Designing a nanobody against a carrier domain-containing protein

The target is a carrier domain-containing protein from Actinomycetes: MMSAQSPEAIIQAHWCDVLGVEEALPEDGFFELGGHSLLAIELLERIESELGIEIPADVLFVEGTLSAVLNAAGKAMAQ

The starting nanobody, numbered sequentially along its chain, is: QVQLVESGGGLVQPGRSLRLSCAASGYIGIIIWMAWYRQAPGKQRELVASILSSGRARYADSVKGRFTISRDNGKNTVYLQMNSLKPEDTAVYYCNVEGGEYWGQGTQVTVSS

A model of the two together, with the target as the first chain:
């Protein structure tokens, strides 16, 4: 039985790849780690494309943390 | 340094309309994310609407169908058309860009019979 990569792991991988960092911690801030508005859009597009969900850009521009992104993704998937 | 100037507020009767404007100066290039917030007395500031440079917009449930956010990318200006105003829309309205820490003085909207 093959385990599928979790949505959390997928999001963390995109977060790390877009920001050029090695690890994704829940308290990490996207803009504090060197993100900017265009990278924010790129991150959300990657997540939406792979998971088929919509995460509003407000999540990054208002809260900006990985935990906020993960929470928003969980809510979008529960619908 | 970025400055935000809100305008267009006023005192209006329920059911009427107002159009708010916010000019962002001191910003170089196109602002990707622009938003309107509001804060009523004794309440927390809340996000009302947001818009991306692409034109993609989102709204709080309480204003959907009544408010329209728009923007002029060439002027770094964001607008809020507020139709069918209700007393619960009474607040000071603020704009914000890119989730930054800069806030203007806001513009007062009062909806009262």
């Amino acid at each position: 039985m093959m385990s599928a990569q979790s949505p959390e792991a997928i999001i963390q991988a995109h977060w790390c790849d877009v920001l050029g960092v090695e690890e994704a911690l829940p308290e990490d801030g996207f803009f504090e780690l060197g993100g900017h508005s265009l990278l924010a859009i790129e991150l959300l597009e990657r997540i939406e494309s792979e998971l088929g969900i919509e995460i509003p850009a407000d999540v990054l521009f208002v809260e900006g943390t990985l935990s906020a992104v993960l929470n928003a993704a969980g809510k979008a998937m529960a619908q | 340094q970025v400055q935000l100037v809100e305008s267009g507020g006023g005192l209006v009767q329920p059911g009427r309309s107002l159009r708010l404007s916010c000019a962002a100066s001191g910003y170089i290039g196109i602002i990707i994310w622009m938003a309107w917030y509001r804060q009523a007395p004794g309440k927390q500031r809340e996000l009302v609407a947001s818009i991306l440079s692409s034109g993609r917009a989102r709204y709080a449930d309480s204003v959907k169908g009544r408010f329209t956010i728009s923007r002029d990318n060439g002027k770094n200006t964001v607008y809020l058309q507020m139709n069918s105003l209700k007393p619960e829309d009474t607040a000071v309205y603020y704009c914000n860009v890119e989730g930054g820490e800069y806030w203007g003085q806001g513009t007062q909207v009062t909806v009262s019979s």

All structures and binding outcomes here are computed predictions, with no experimental measurement behind them.

What happens when the starting design receives p.Ile28Thr in CDR1 and p.Arg56Lys in CDR2? Predicted binding is stronger, and both edits are carried forward. Neither isoleucine nor threonine at position 28 makes steady contact with the target. Lys56 keeps the positive charge and the salt bridge that arginine made with Glu54 in a target loop. These similar contacts leave the gain unexplained.

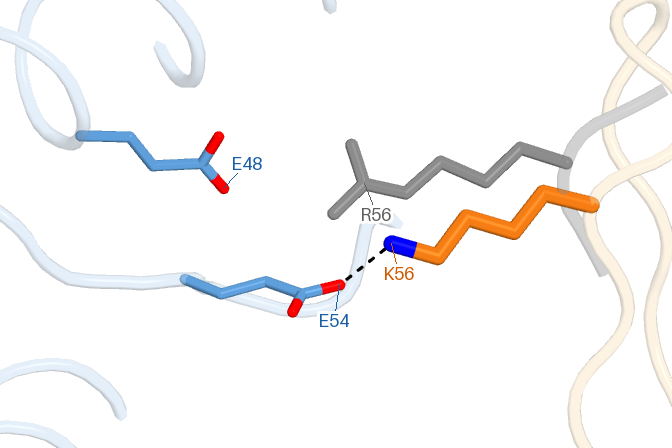
The p.Arg56Lys edit near target Glu48 and Glu54, with the old side chain gray, the new one orange and target residues blue. The close-ups each come from a single predicted structure, whose polar contacts are dashed; the text counts only contacts that most of the models share.

How does p.Glu101Gln in CDR3 fare? It scores above the best design so far and is kept. The edit removes a negative charge from a position with no steady target contact before or after, while binder Glu98 stops packing against target Phe61. The contacts offer no clear reason for the improvement.

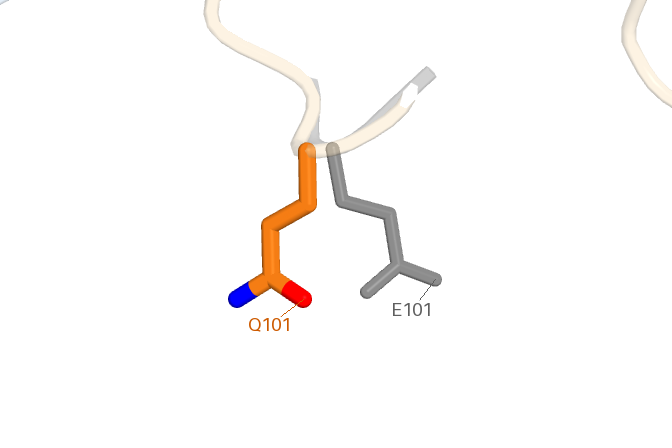
The p.Glu101Gln edit, with no target residue close enough to draw.

What follows from p.Ile32Leu in CDR1 with p.Glu98Tyr in CDR3? The pair is computed to be highly unfavorable. Binder Ile32 had rested against the target's helical Ser37, Leu38 and Ile41, while Glu98 hydrogen-bonded to that serine. The variant cannot be placed reliably on the target. Either the shifted branch of leucine or the bulky ring of tyrosine could be responsible.

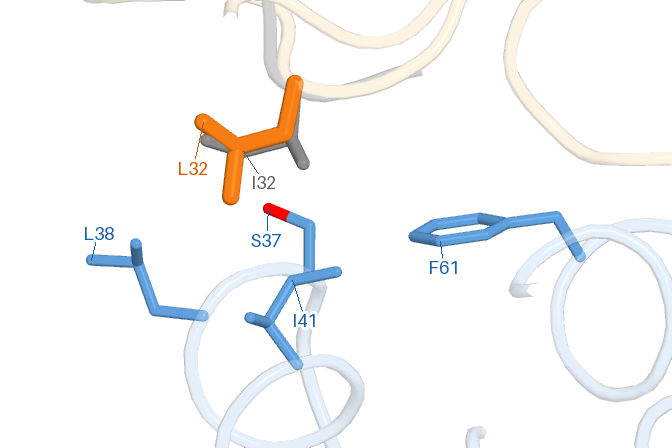
The p.Ile32Leu edit, laid onto the earlier pose, near target Ser37, Leu38, Ile41 and Phe61.

What is the effect of p.Trp33Phe in CDR1 with p.Ser50His in CDR2? The variant is predicted to bind much worse. Binder Trp33 and Ser50 both hydrogen-bonded to target Asp58. Phe33 still packs on target Asp58, Phe61 and Val62 and adds Ala57, while His50 lies against target Pro56 and Ala57. The hydrogen bonds disappear, however, as does binder Arg58's salt bridge to the aspartate. Extra packing seems a poor trade for that charge's polar partners.

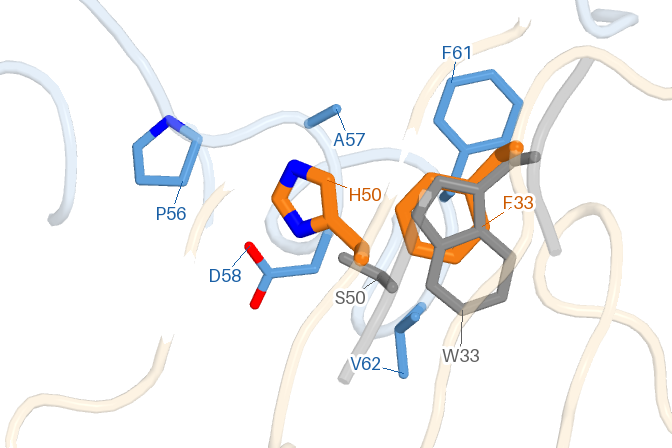
The p.Trp33Phe and p.Ser50His edits near target Pro56, Ala57, Asp58, Phe61 and Val62.

Where do p.Ser50Asn and the CDR3 edit p.Gly99Glu leave the design? They score far below the best design so far, and the binding arrangement becomes uncertain. Asparagine can donate hydrogen bonds, but may be too large for serine's place beside target Asp58. Glutamate adds charge where glycine only brushed the nonpolar ring of target Phe61. Either edit could be costly.

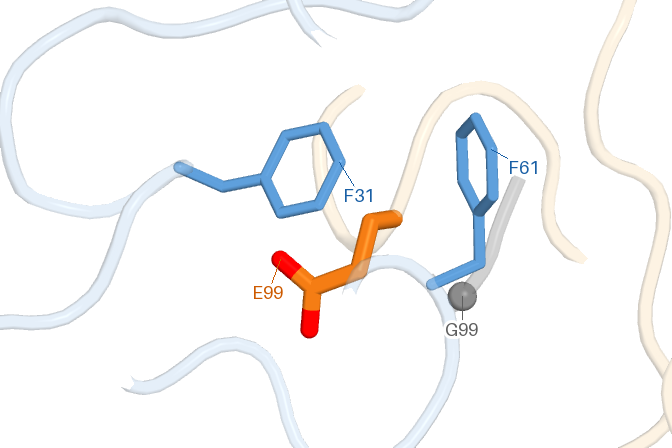
The p.Gly99Glu edit near target Phe31 and Phe61.

What about p.Ile32Val with p.Ser50Arg? Predicted binding is far weaker, and no dependable complex emerges. Valine offers less surface to target Leu38 and Ile41 than isoleucine does. Arginine has a suitable charge for target Asp58, but its long side chain may not fit where serine sits. The two effects cannot be separated.

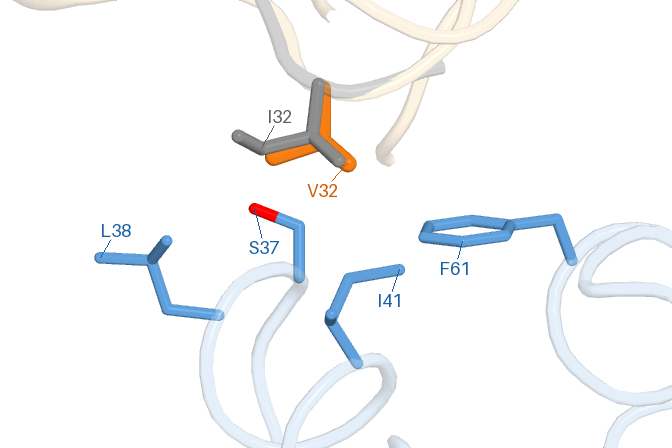
The p.Ile32Val edit, laid onto the earlier pose, near target Ser37, Leu38, Ile41 and Phe61.

How do p.Ser54Asn in CDR2 and p.Glu98Asp compare? Together they are superior by the score, and both join the best design so far. Binder position 54 has no lasting target contact in either form. Asp98 retains glutamate's hydrogen bond to target Ser37 and also packs against that residue. The shorter acid may fit more snugly, although a contribution from Asn54 cannot be excluded.

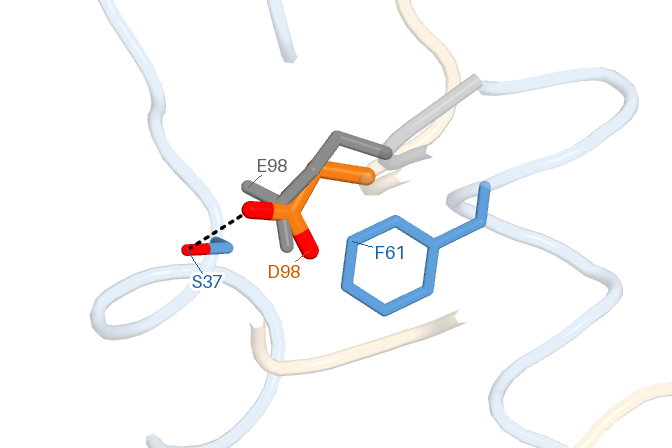
The p.Glu98Asp edit near target Ser37 and Phe61.

What does p.Asp98Phe do by itself? It is computed to be very unfavorable, leaving the nanobody's placement in doubt. Phenylalanine is bulky and cannot replace the carboxylate's hydrogen bond to target Ser37. This single edit suggests that the site prefers a polar acceptor to a ring, even with target Phe61 nearby.

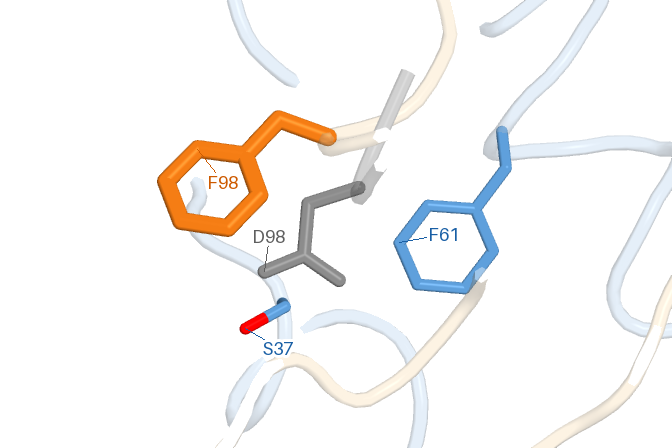
The p.Asp98Phe edit, laid onto the earlier pose, near target Ser37 and Phe61.

What comes of pairing p.Asp98Gly with p.Gly99Asn? The result is far inferior by the score and lacks a trustworthy binding model. Glycine removes the side chain that bonded to target Ser37, and asparagine adds a polar group beside target Phe61. Moving the glycine could also reshape CDR3, so the lost bond is only one possible cause.

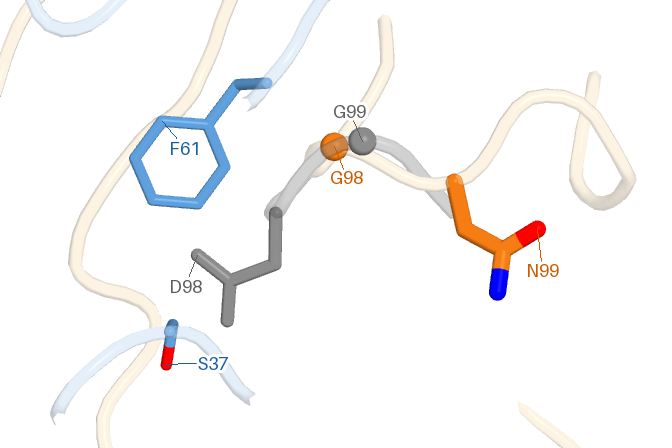
The p.Asp98Gly and p.Gly99Asn edits, laid onto the earlier pose, near target Ser37 and Phe61.

How does the design respond to p.Ser50Ile alone? It is predicted to bind far worse, with no convincing position on the target. A branched hydrocarbon replaces the small hydroxyl that bonded to target Asp58. Serine evidently matters in its own right, perhaps for its hydrogen bond, its size or both.

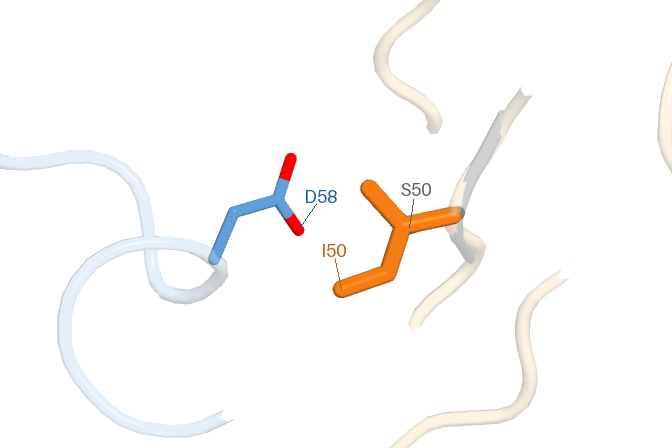
The p.Ser50Ile edit, laid onto the earlier pose, near target Asp58.

What do p.Ser50Ala and p.Asp98Tyr produce? The variant scores well below the best design so far, and its docking is unresolved. Alanine stays small but has no hydroxyl for target Asp58, while tyrosine puts a large ring in place of the acid at target Ser37. Since a ring at binder position 98 is already costly alone, this trial says little about alanine.

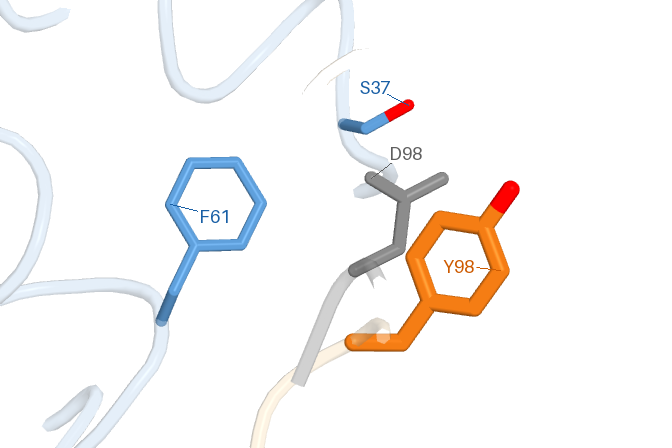
The p.Asp98Tyr edit, laid onto the earlier pose, near target Ser37 and Phe61.

How does the single edit p.Trp33Tyr turn out? Predicted binding is much weaker. Tyrosine packs on target Ala57, Asp58, Phe61 and Val62, but its hydroxyl does not reproduce the hydrogen bond from tryptophan's ring NH to Asp58. Binder Leu52 also shifts from target Ala57 to Ile41, and binder Asp98 loses its packing on target Ser37. Tryptophan seems to supply both the shape and the donor geometry that this site favors.

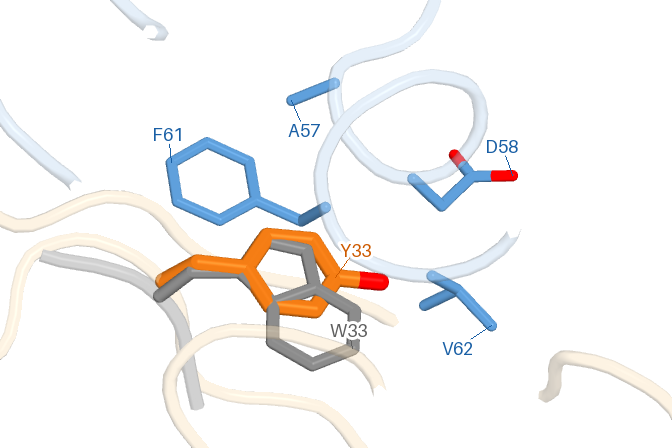
The p.Trp33Tyr edit near target Ala57, Asp58, Phe61 and Val62.

What changes with p.Arg58Met in CDR2 and p.Gly99Glu? The combination is computed to be strongly unfavorable. Methionine preserves arginine's packing on target Pro56 and touches target Asp58, but cannot form the salt bridge. Glu99 packs against target Phe31, whereas glycine grazed Phe61. The loss could reflect the missing bridge, an acid beside an aromatic surface, or both.

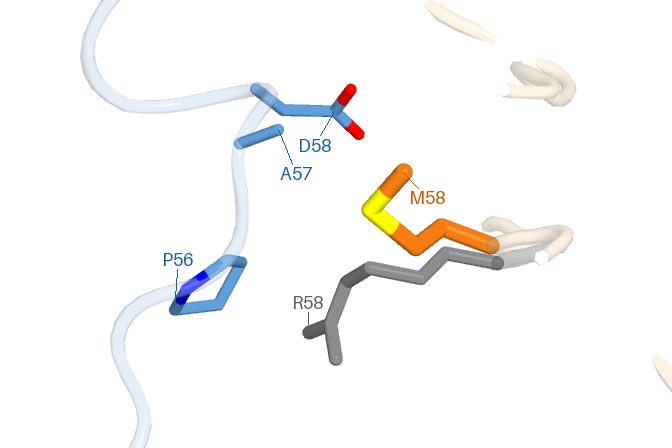
The p.Arg58Met edit near target Pro56, Ala57 and Asp58.

What is the result of p.Ser50Ala with p.Leu52Phe, both in CDR2? The pair is markedly inferior by the score, and its contacts cannot be read with confidence. Alanine gives up the hydrogen bond to target Asp58, and phenylalanine may crowd the spot where leucine met target Ala57. Neither edit is tested alone.

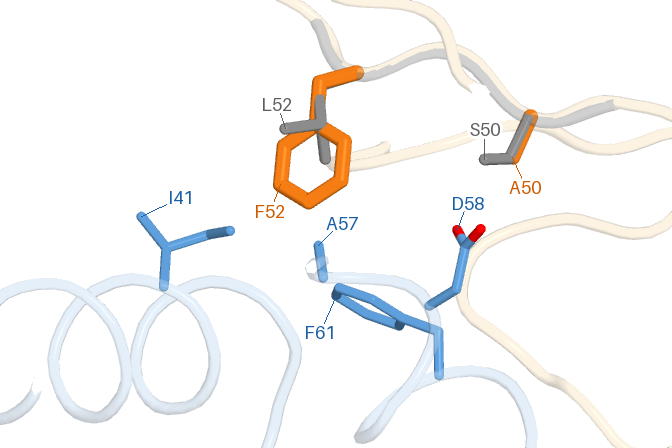
The p.Leu52Phe and p.Ser50Ala edits, laid onto the earlier pose, near target Ile41, Ala57, Asp58 and Phe61.

How do p.Arg58Thr and p.Gly99Ala perform? Predicted binding is essentially unchanged, and the edits are not adopted. Threonine gives up the salt bridge and the packing on target Pro56, making only glancing contact with target Asp58. Binder framework residue Leu47 also loses its packing on that aspartate. Ala99, meanwhile, settles against target Phe31 and Phe61, which may offset the losses. The bridge thus appears dispensable in this combination, casting more suspicion on Glu99 in the earlier pairing with methionine.

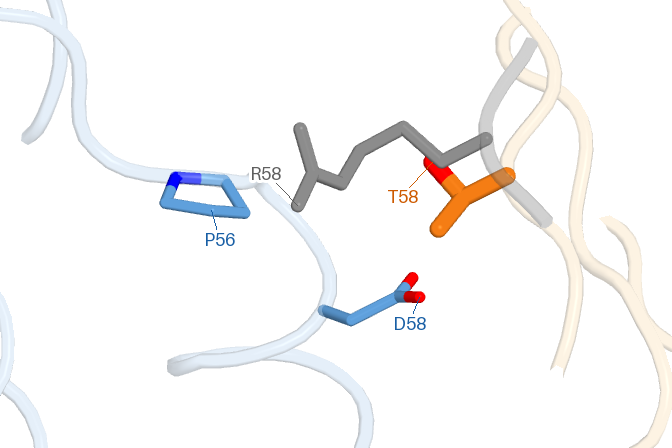
The p.Arg58Thr edit near target Pro56 and Asp58.

What happens with p.Trp33Lys and p.Gly99Leu? The variant is predicted to bind much worse and has no reliable orientation on the target. Lysine could in principle pair with target Asp58, but lacks the broad ring that covered target Phe61 and Val62. Leucine also adds considerable bulk where glycine only skimmed Phe61, so either edit may contribute.

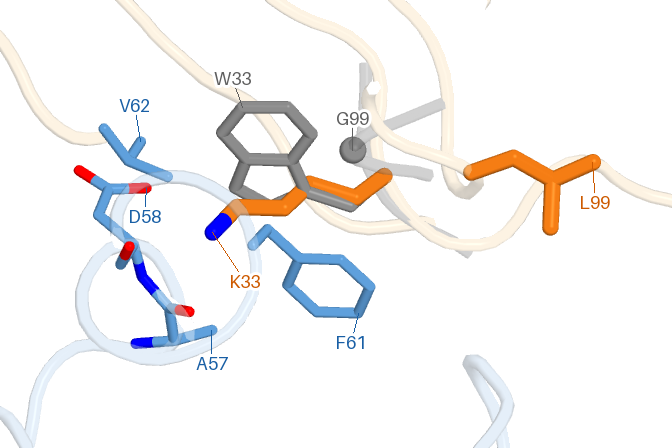
The p.Trp33Lys and p.Gly99Leu edits, laid onto the earlier pose, near target Ala57, Asp58, Phe61 and Val62.

Where does p.Leu52Ala with p.Asp98Leu land? It scores far below the best design so far, with the complex left poorly defined. Alanine shortens the side chain that reached target Ala57, and leucine cannot hydrogen-bond to target Ser37 through its side chain. The result fits a preference for an acid at binder position 98, without isolating it.

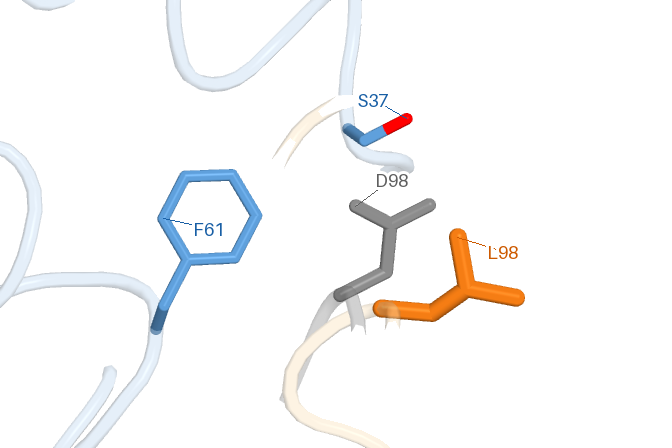
The p.Asp98Leu edit, laid onto the earlier pose, near target Ser37 and Phe61.

The best design overall carries p.Ile28Thr, p.Arg56Lys, p.Glu101Gln, p.Ser54Asn and p.Glu98Asp. It has a confidently modelled interface and is predicted to bind far better than the starting nanobody. Its sequence is: QVQLVESGGGLVQPGRSLRLSCAASGYTGIIIWMAWYRQAPGKQRELVASILSNGKARYADSVKGRFTISRDNGKNTVYLQMNSLKPEDTAVYYCNVDGGQYWGQGTQVTVSS

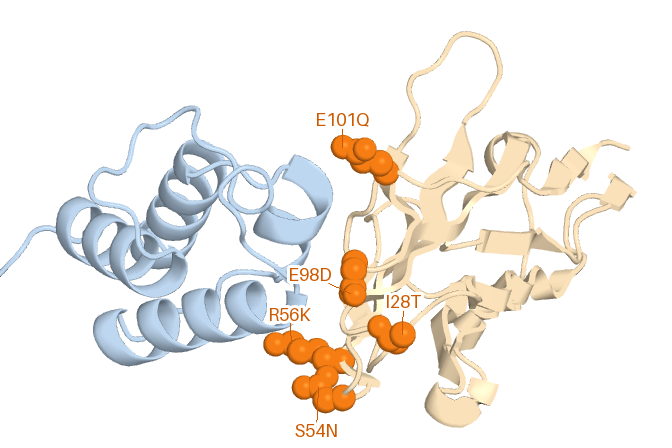
The whole final complex, with the target pale blue, the binder pale orange and side chains that differ from the start as orange spheres.

The predictions favor a binder that gives target Asp58 well-placed hydrogen-bond donors: tryptophan at position 33, whose ring also covers target Phe61 and Val62, and a small serine at position 50. They also favor an acid at binder position 98 to meet target Ser37, with aspartate in the best design. Single edits support all three choices.

Around these, the favored design uses nonpolar side chains, with Ile32 against target Leu38 and Ile41, Leu52 against target Ala57, and Leu47 against target Asp58 and Val62. Their individual importance is less certain, since none is edited alone. Positive side chains complement the target's acids, with binder Lys56 at Glu54 and binder Arg58 at Asp58, though the latter bridge appears replaceable. Binder position 99 seems best kept as small as glycine or alanine. The predictions argue against smaller rings or lysine at position 33, bulk at position 50, and trading the acid at position 98 for an aromatic or nonpolar side chain.